Engineer: The target is a lipid/polyisoprenoid-binding YceI-like domain-containing protein from Flavobacteriaceae.

Target sequence: MQRFITLFFICLYFIGYTQESSIDFVIKNVGVNVDGHFNTFAIQANISKEGRLERITSTIEVKSIETGIDSRDEHILKEDYFDAEKHKSIALKSTKINKLDTGSFEVVANLTIKGKTKTISIPVMLQKIKGYYKITANFEINRKDFGVGGGSFVLGKTVKITVVHYQDL

Starting minibinder: EEEEEEEEEDEEELQRFKKKLKKEGEKMLRKYLEKGEINEEEFEKFLKDLYEAIEWMENEEAAEEALKKFMKMVREKLKKKKQ

Predicted starting complex, target first:
Amino acid sequence: MQRFITLFFICLYFIGYTQESSIDFVIKNVGVNVDGHFNTFAIQANISKEGRLERITSTIEVKSIETGIDSRDEHILKEDYFDAEKHKSIALKSTKINKLDTGSFEVVANLTIKGKTKTISIPVMLQKIKGYYKITANFEINRKDFGVGGGSFVLGKTVKITVVHYQDL
Amino acid sequence: EEEEEEEEEDEEELQRFKKKLKKEGEKMLRKYLEKGEINEEEFEKFLKDLYEAIEWMENEEAAEEALKKFMKMVREKLKKKKQ
């Protein structure tokens, strides 16, 4: 009995680890997908007892970016891209949240990247699972709206973003 | 340590290969400039974008493919501009 309880707790730790929140993105360069993610961020969602999403805020440490090539990551942090020494974080703050259907919301938010703020609308899915909420979002932004990477003949302007967030009840 | 020295040599070889490709791409773009199909501002913009595209590539094969795709996109853009 003690062995099974110990193994069960170990499995819960692995399950909890595999349930880590993530922020992933994809951009095209010369028609080739470049995948990346941020390792350090915080996402907070305020959810009512009735299961209504009321507020989302998020911050991302820009220097935590990883695309799989160290020299590329260093390049993306420079002045033409994120200018990370001057603009250390990305911030998102919801301003209005509309319920669309059960577990489906339109989140209107202010997104700040490289010191520039834009209002965007994000479709967000909220699922209640035993012991936690799962929040998912898939949306696109135009990096040029924020001055990240400027005008480029071959670097795509559209960034596809996938967010998966887990939060205790 | 010995793996770190091999990685440094491989990185140096890749950077030399990329430098060669950047020179090849510049030469191709300069032909368009000399023919008057692009101006100096367009040439400099294309060159900057070409250099960055090659620099982003992980290996020699990817860097070569990037040059080929870049030049194809330039040709298509210039053909469309004539229409």

Analyst: All structures and binding outcomes here are computer predictions, not measurements.

Engineer: What does glycine in place of Ala53, in the binder's second helix, do to the strength of the complex?

Analyst: Nothing notable is predicted, so the starting design remains the parent. Alanine only grazes the target's Asn29, Val30 and Val154, so there is probably little packing to lose. Glycine makes a backbone hydrogen bond to that asparagine.

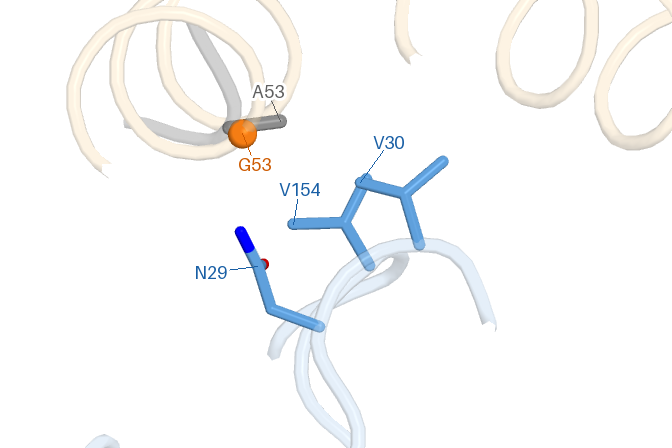
Glycine in place of Ala53, with the old residue gray, the new one orange, and target Asn29, Val30 and Val154 blue. Throughout, dashed lines are the polar contacts of just the one model drawn; a bond that most other predictions lack is treated as absent in the text.

Engineer: Does binding tighten with glutamate in place of Asp49 and leucine in place of Glu52 in that helix, plus aspartate in place of Glu58 in the following loop?

Analyst: Yes, predicted binding is far tighter, and this becomes the parent. The longer Glu49 keeps aspartate's hydrogen bond to the backbone of target Phe153 and adds bonds to Ser152 and the Val154 backbone. Leu52 gives up target His75 and Tyr81 for Val154 and a backbone bond to Asn29, and removes a negative charge near target Asp80. Asp58 gains a salt bridge to target Arg72. All three could contribute.

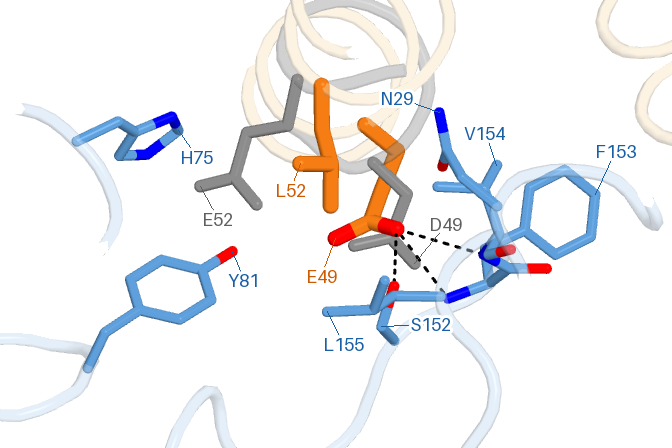
Glutamate in place of Asp49 and leucine in place of Glu52, with target Asn29, His75, Tyr81 and Ser152 through Leu155.

Engineer: Where does a design land with leucine in place of Met57, isoleucine in place of Asp58 and tryptophan in place of Phe70?

Analyst: Far below the parent in predicted binding. The binder's loop loses its hold on target Asn29, Val30 and Val32, along with the Arg72 salt bridge. In the third helix, Trp70 keeps target Phe153 but loses Val154.

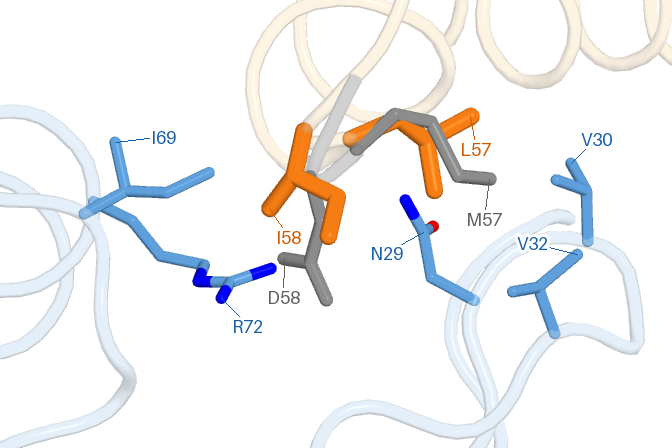
Leucine in place of Met57 and isoleucine in place of Asp58, with target Asn29, Val30, Val32, Ile69 and Arg72.

Engineer: Is the binder stronger with tyrosine in place of Trp56, isoleucine in place of Met73 and glutamate in place of Lys77?

Analyst: No, it is predicted to be far weaker, with no reliable placement on the target. The parent's Trp56, in the second helix, lies against target Arg72, His75, Ile76, Tyr81 and Leu155, while its Met73 and Lys77 touch target Phe153. Disturbing both patches may be too much.

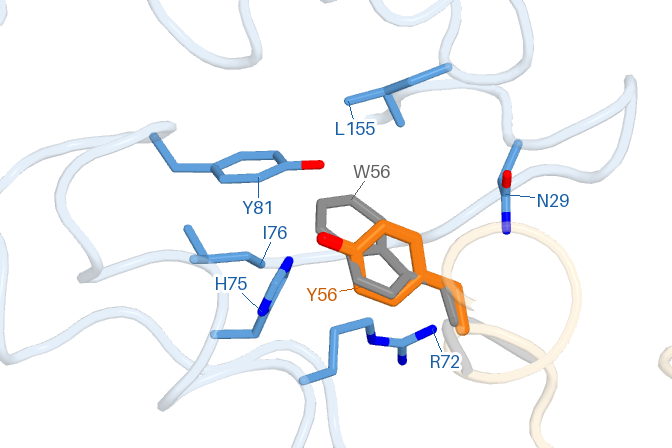
Tyrosine in place of Trp56, with target Arg72, His75, Ile76, Tyr81 and Leu155.

Engineer: What does leucine in place of Glu49 do to the complex?

Analyst: It greatly weakens predicted binding, leaving no trustworthy bound structure. Leucine's side chain cannot accept hydrogen bonds from the target's Ser152 to Val154 loop, and its branched bulk may fit poorly there.

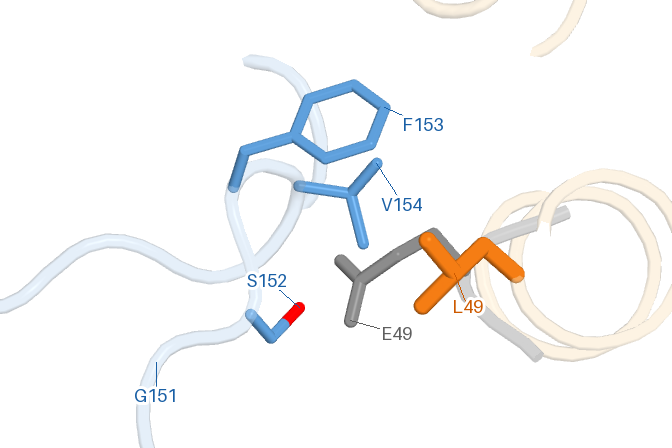
Leucine in place of Glu49, with target Gly151 through Val154.

Engineer: Does alanine in place of Glu49 give tighter binding than the parent?

Analyst: No, the modelled binding is looser. Alanine still touches target Phe153 and Val154 but loses the hydrogen bonds, suggesting that nonpolar contact cannot replace them.

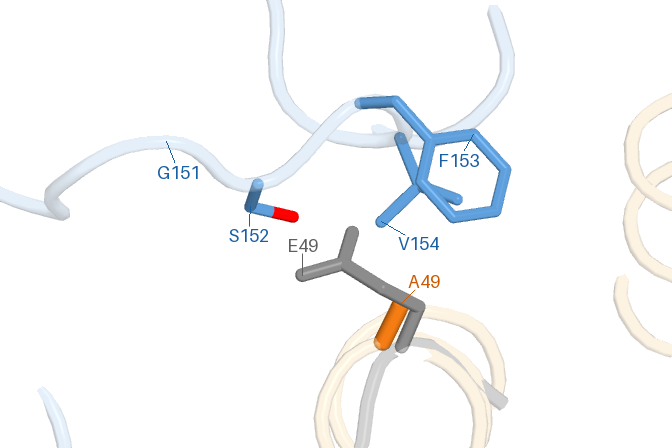
Alanine in place of Glu49, with target Gly151 through Val154.

Engineer: Where do tryptophan in place of Lys18, valine in place of Trp56 and valine in place of Ala66 put the design?

Analyst: Far below the parent, and the prediction settles on no dependable arrangement. Binder Lys18 and Ala66 only brush target Ile69 and Val30, respectively. Losing the broad Trp56 ring is the likeliest cause, though this design doesn't isolate it.

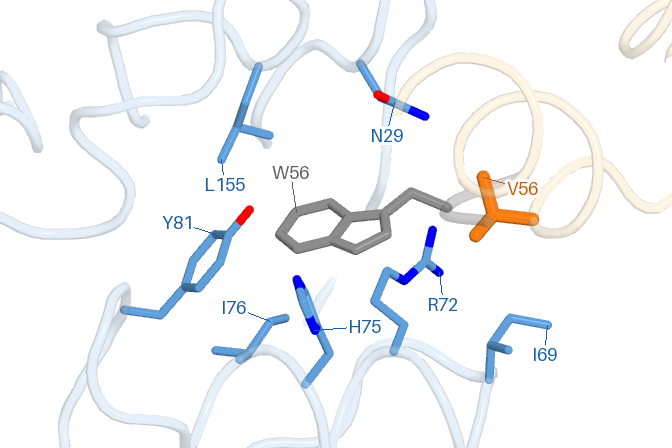
Valine in place of Trp56, with target Arg72, His75, Ile76, Tyr81 and Leu155.

Engineer: Does leucine in place of Met57, alone, make a stronger binder?

Analyst: No, a weaker one is predicted. Methionine spans target Asn29, Val30 and Val32, whereas leucine reaches only Val32. A flexible, unbranched chain probably follows this surface better.

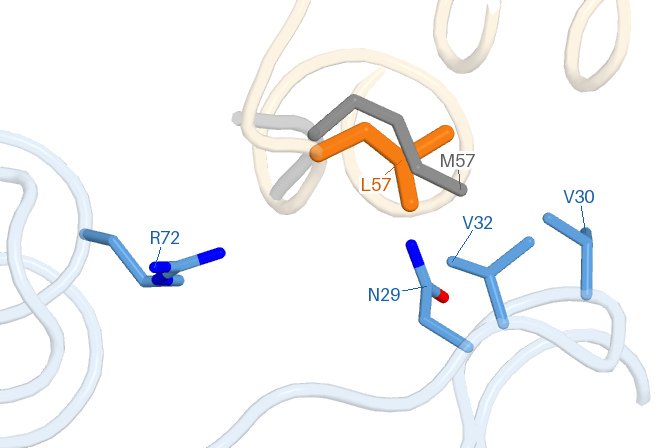
Leucine in place of Met57, with target Asn29, Val30 and Val32.

Engineer: What happens to the complex with glycine in place of Glu49, proline in place of Glu55 and leucine in place of Met57?

Analyst: Its computed strength drops sharply, and the binder's position becomes uncertain. Glycine removes the hydrogen-bonding side chain, leucine is already unfavorable alone, and both glycine and proline may destabilize the second helix.

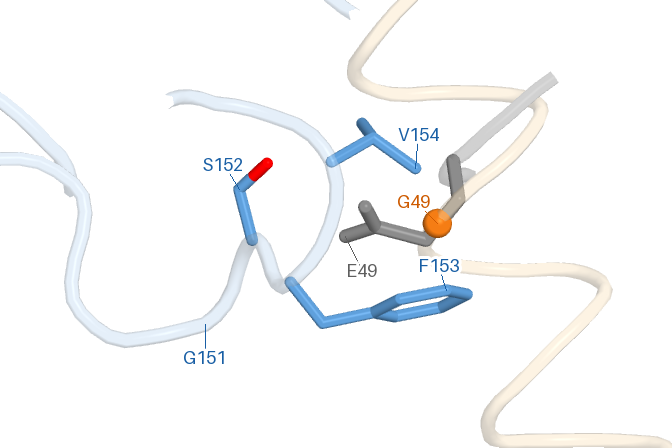
Glycine in place of Glu49, with target Gly151 through Val154.

Engineer: Is binding tighter with serine in place of Glu49, isoleucine in place of Leu52 and arginine in place of Lys69?

Analyst: No, it is expected to be less tight. Serine is polar but apparently too short to make glutamate's hydrogen bonds. Ile52 touches target His75 instead of Val154. Arg69 adds a hydrogen bond to the backbone of target Val30, without rescuing the combination.

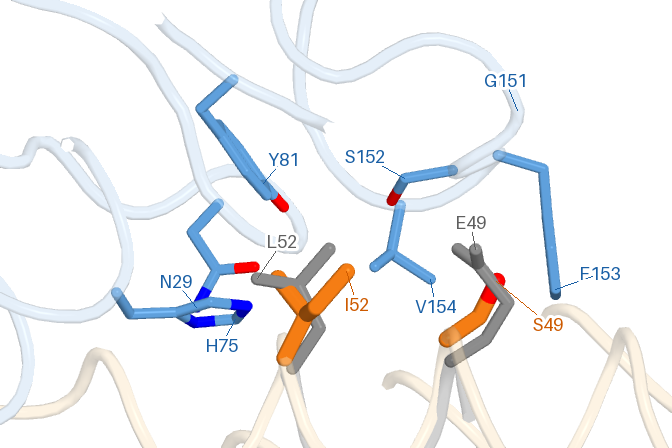
Serine in place of Glu49 and isoleucine in place of Leu52, with target Asn29, His75 and Ser152 through Val154.

Engineer: Where does valine in place of Phe70 land relative to the parent?

Analyst: Far above it in predicted binding, making this the new parent. Valine keeps contact with target Phe153 but loses Val154, and binder Leu52 loses its backbone bond to target Asn29. The contacts don't explain the gain; perhaps a smaller side chain relieves crowding.

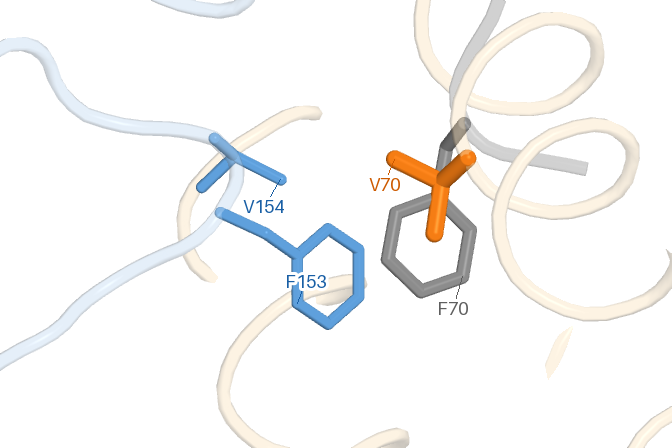
Valine in place of Phe70, with target Phe153 and Val154.

Engineer: Is the binder stronger with asparagine in place of Glu49 and glutamine in place of both Glu55 and Asp58?

Analyst: No, it is modelled as weaker. Asn49 keeps hydrogen bonds to target Ser152 and Phe153 but misses the Val154 backbone. Neutral Gln58 touches target Ile69 and loses the Arg72 salt bridge, while binder position 55 stays peripheral. Either loss could matter.

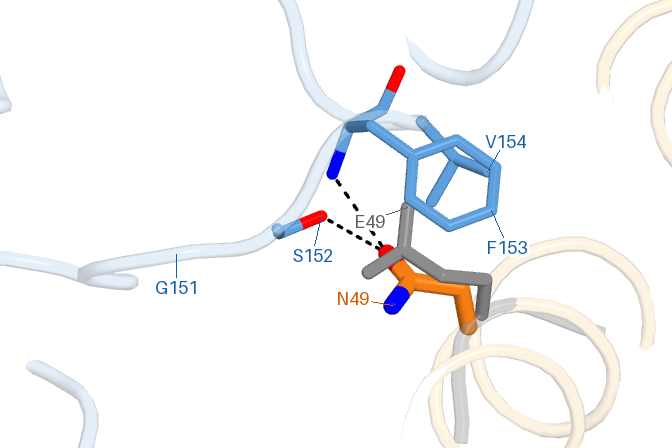
Asparagine in place of Glu49, with target Gly151 through Val154.

Engineer: What does glycine in place of Ala53 do on this parent?

Analyst: Predicted strength hardly changes, so alanine stays. The backbone bond to target Asn29 survives. Glycine loses contact with target Val154, but binder Val70 picks it up, possibly compensating.

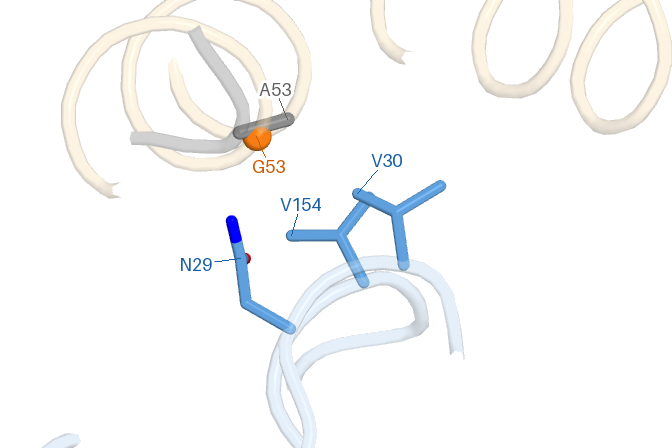
Glycine in place of Ala53, with target Asn29, Val30 and Val154.

Engineer: Does binding tighten with proline in place of Glu61, leucine in place of Ala62 and tyrosine in place of Glu65?

Analyst: Yes, it is predicted to, and this becomes the parent. None of these third-helix positions previously held a steady contact. Now Leu62 and Tyr65 both rest against target Val32, plausibly burying more nonpolar surface. Pro61 makes no lasting contact, and the individual contributions are unresolved.

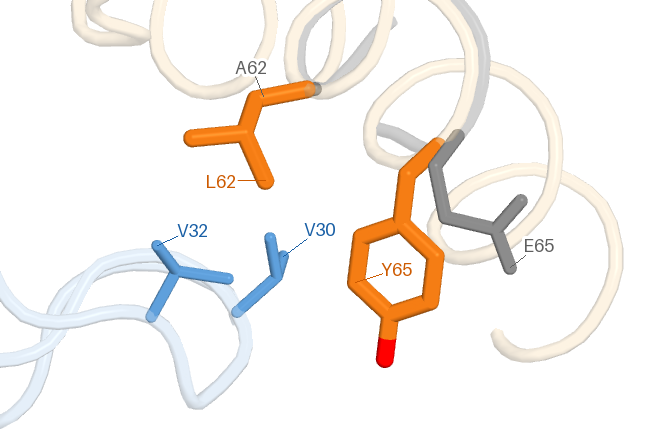
Leucine in place of Ala62 and tyrosine in place of Glu65, with target Val30 and Val32.

Engineer: Where does a design land with phenylalanine in place of both Lys45 and Lys77, and glutamine in place of Met57?

Analyst: Below the parent in computed binding. Binder Phe45 gains contact with target Phe153, while Phe77 loses it. Gln57 hydrogen-bonds to target Asn29 but leaves Val32, possibly a poor trade for methionine's packing.

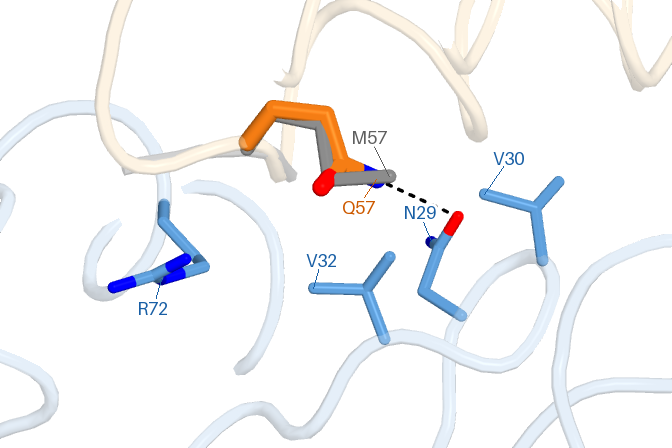
Glutamine in place of Met57, with target Asn29, Val30 and Val32.

Engineer: Which design is best overall?

Analyst: The current parent, which carries forward Glu49, Leu52, Asp58, Pro61, Leu62, Tyr65 and Val70. It is predicted to bind far better than the start, with a confidently modelled interface.

Final sequence: EEEEEEEEEDEEELQRFKKKLKKEGEKMLRKYLEKGEINEEEFEKFLKELYLAIEWMDNEPLAEYALKKVMKMVREKLKKKKQ

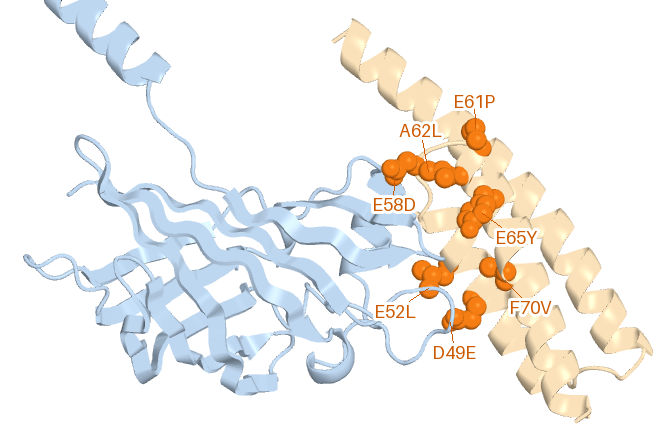
The whole final complex, with the target pale blue, the binder pale orange and side chains that differ from the start as orange spheres.

Engineer: What does this target want from a binder?

Analyst: The predictions favor glutamate at binder position 49, long enough to hydrogen-bond along the target's Ser152 to Val154 loop, and compact valine at 70 beside target Phe153. They also favor flexible methionine at 57 across target Asn29 and Val32.

Combined substitutions support a broad tryptophan ring at 56 against the target's His75 and Tyr81 patch, leucine at 52 by target Val154, aspartate at 58 opposite target Arg72, and leucine and tyrosine at 62 and 65 over target Val32.

Avoid short or nonpolar side chains at 49 and leucine at 57. Less certainly, avoid shrinking 56, enlarging 70 or neutralizing 58.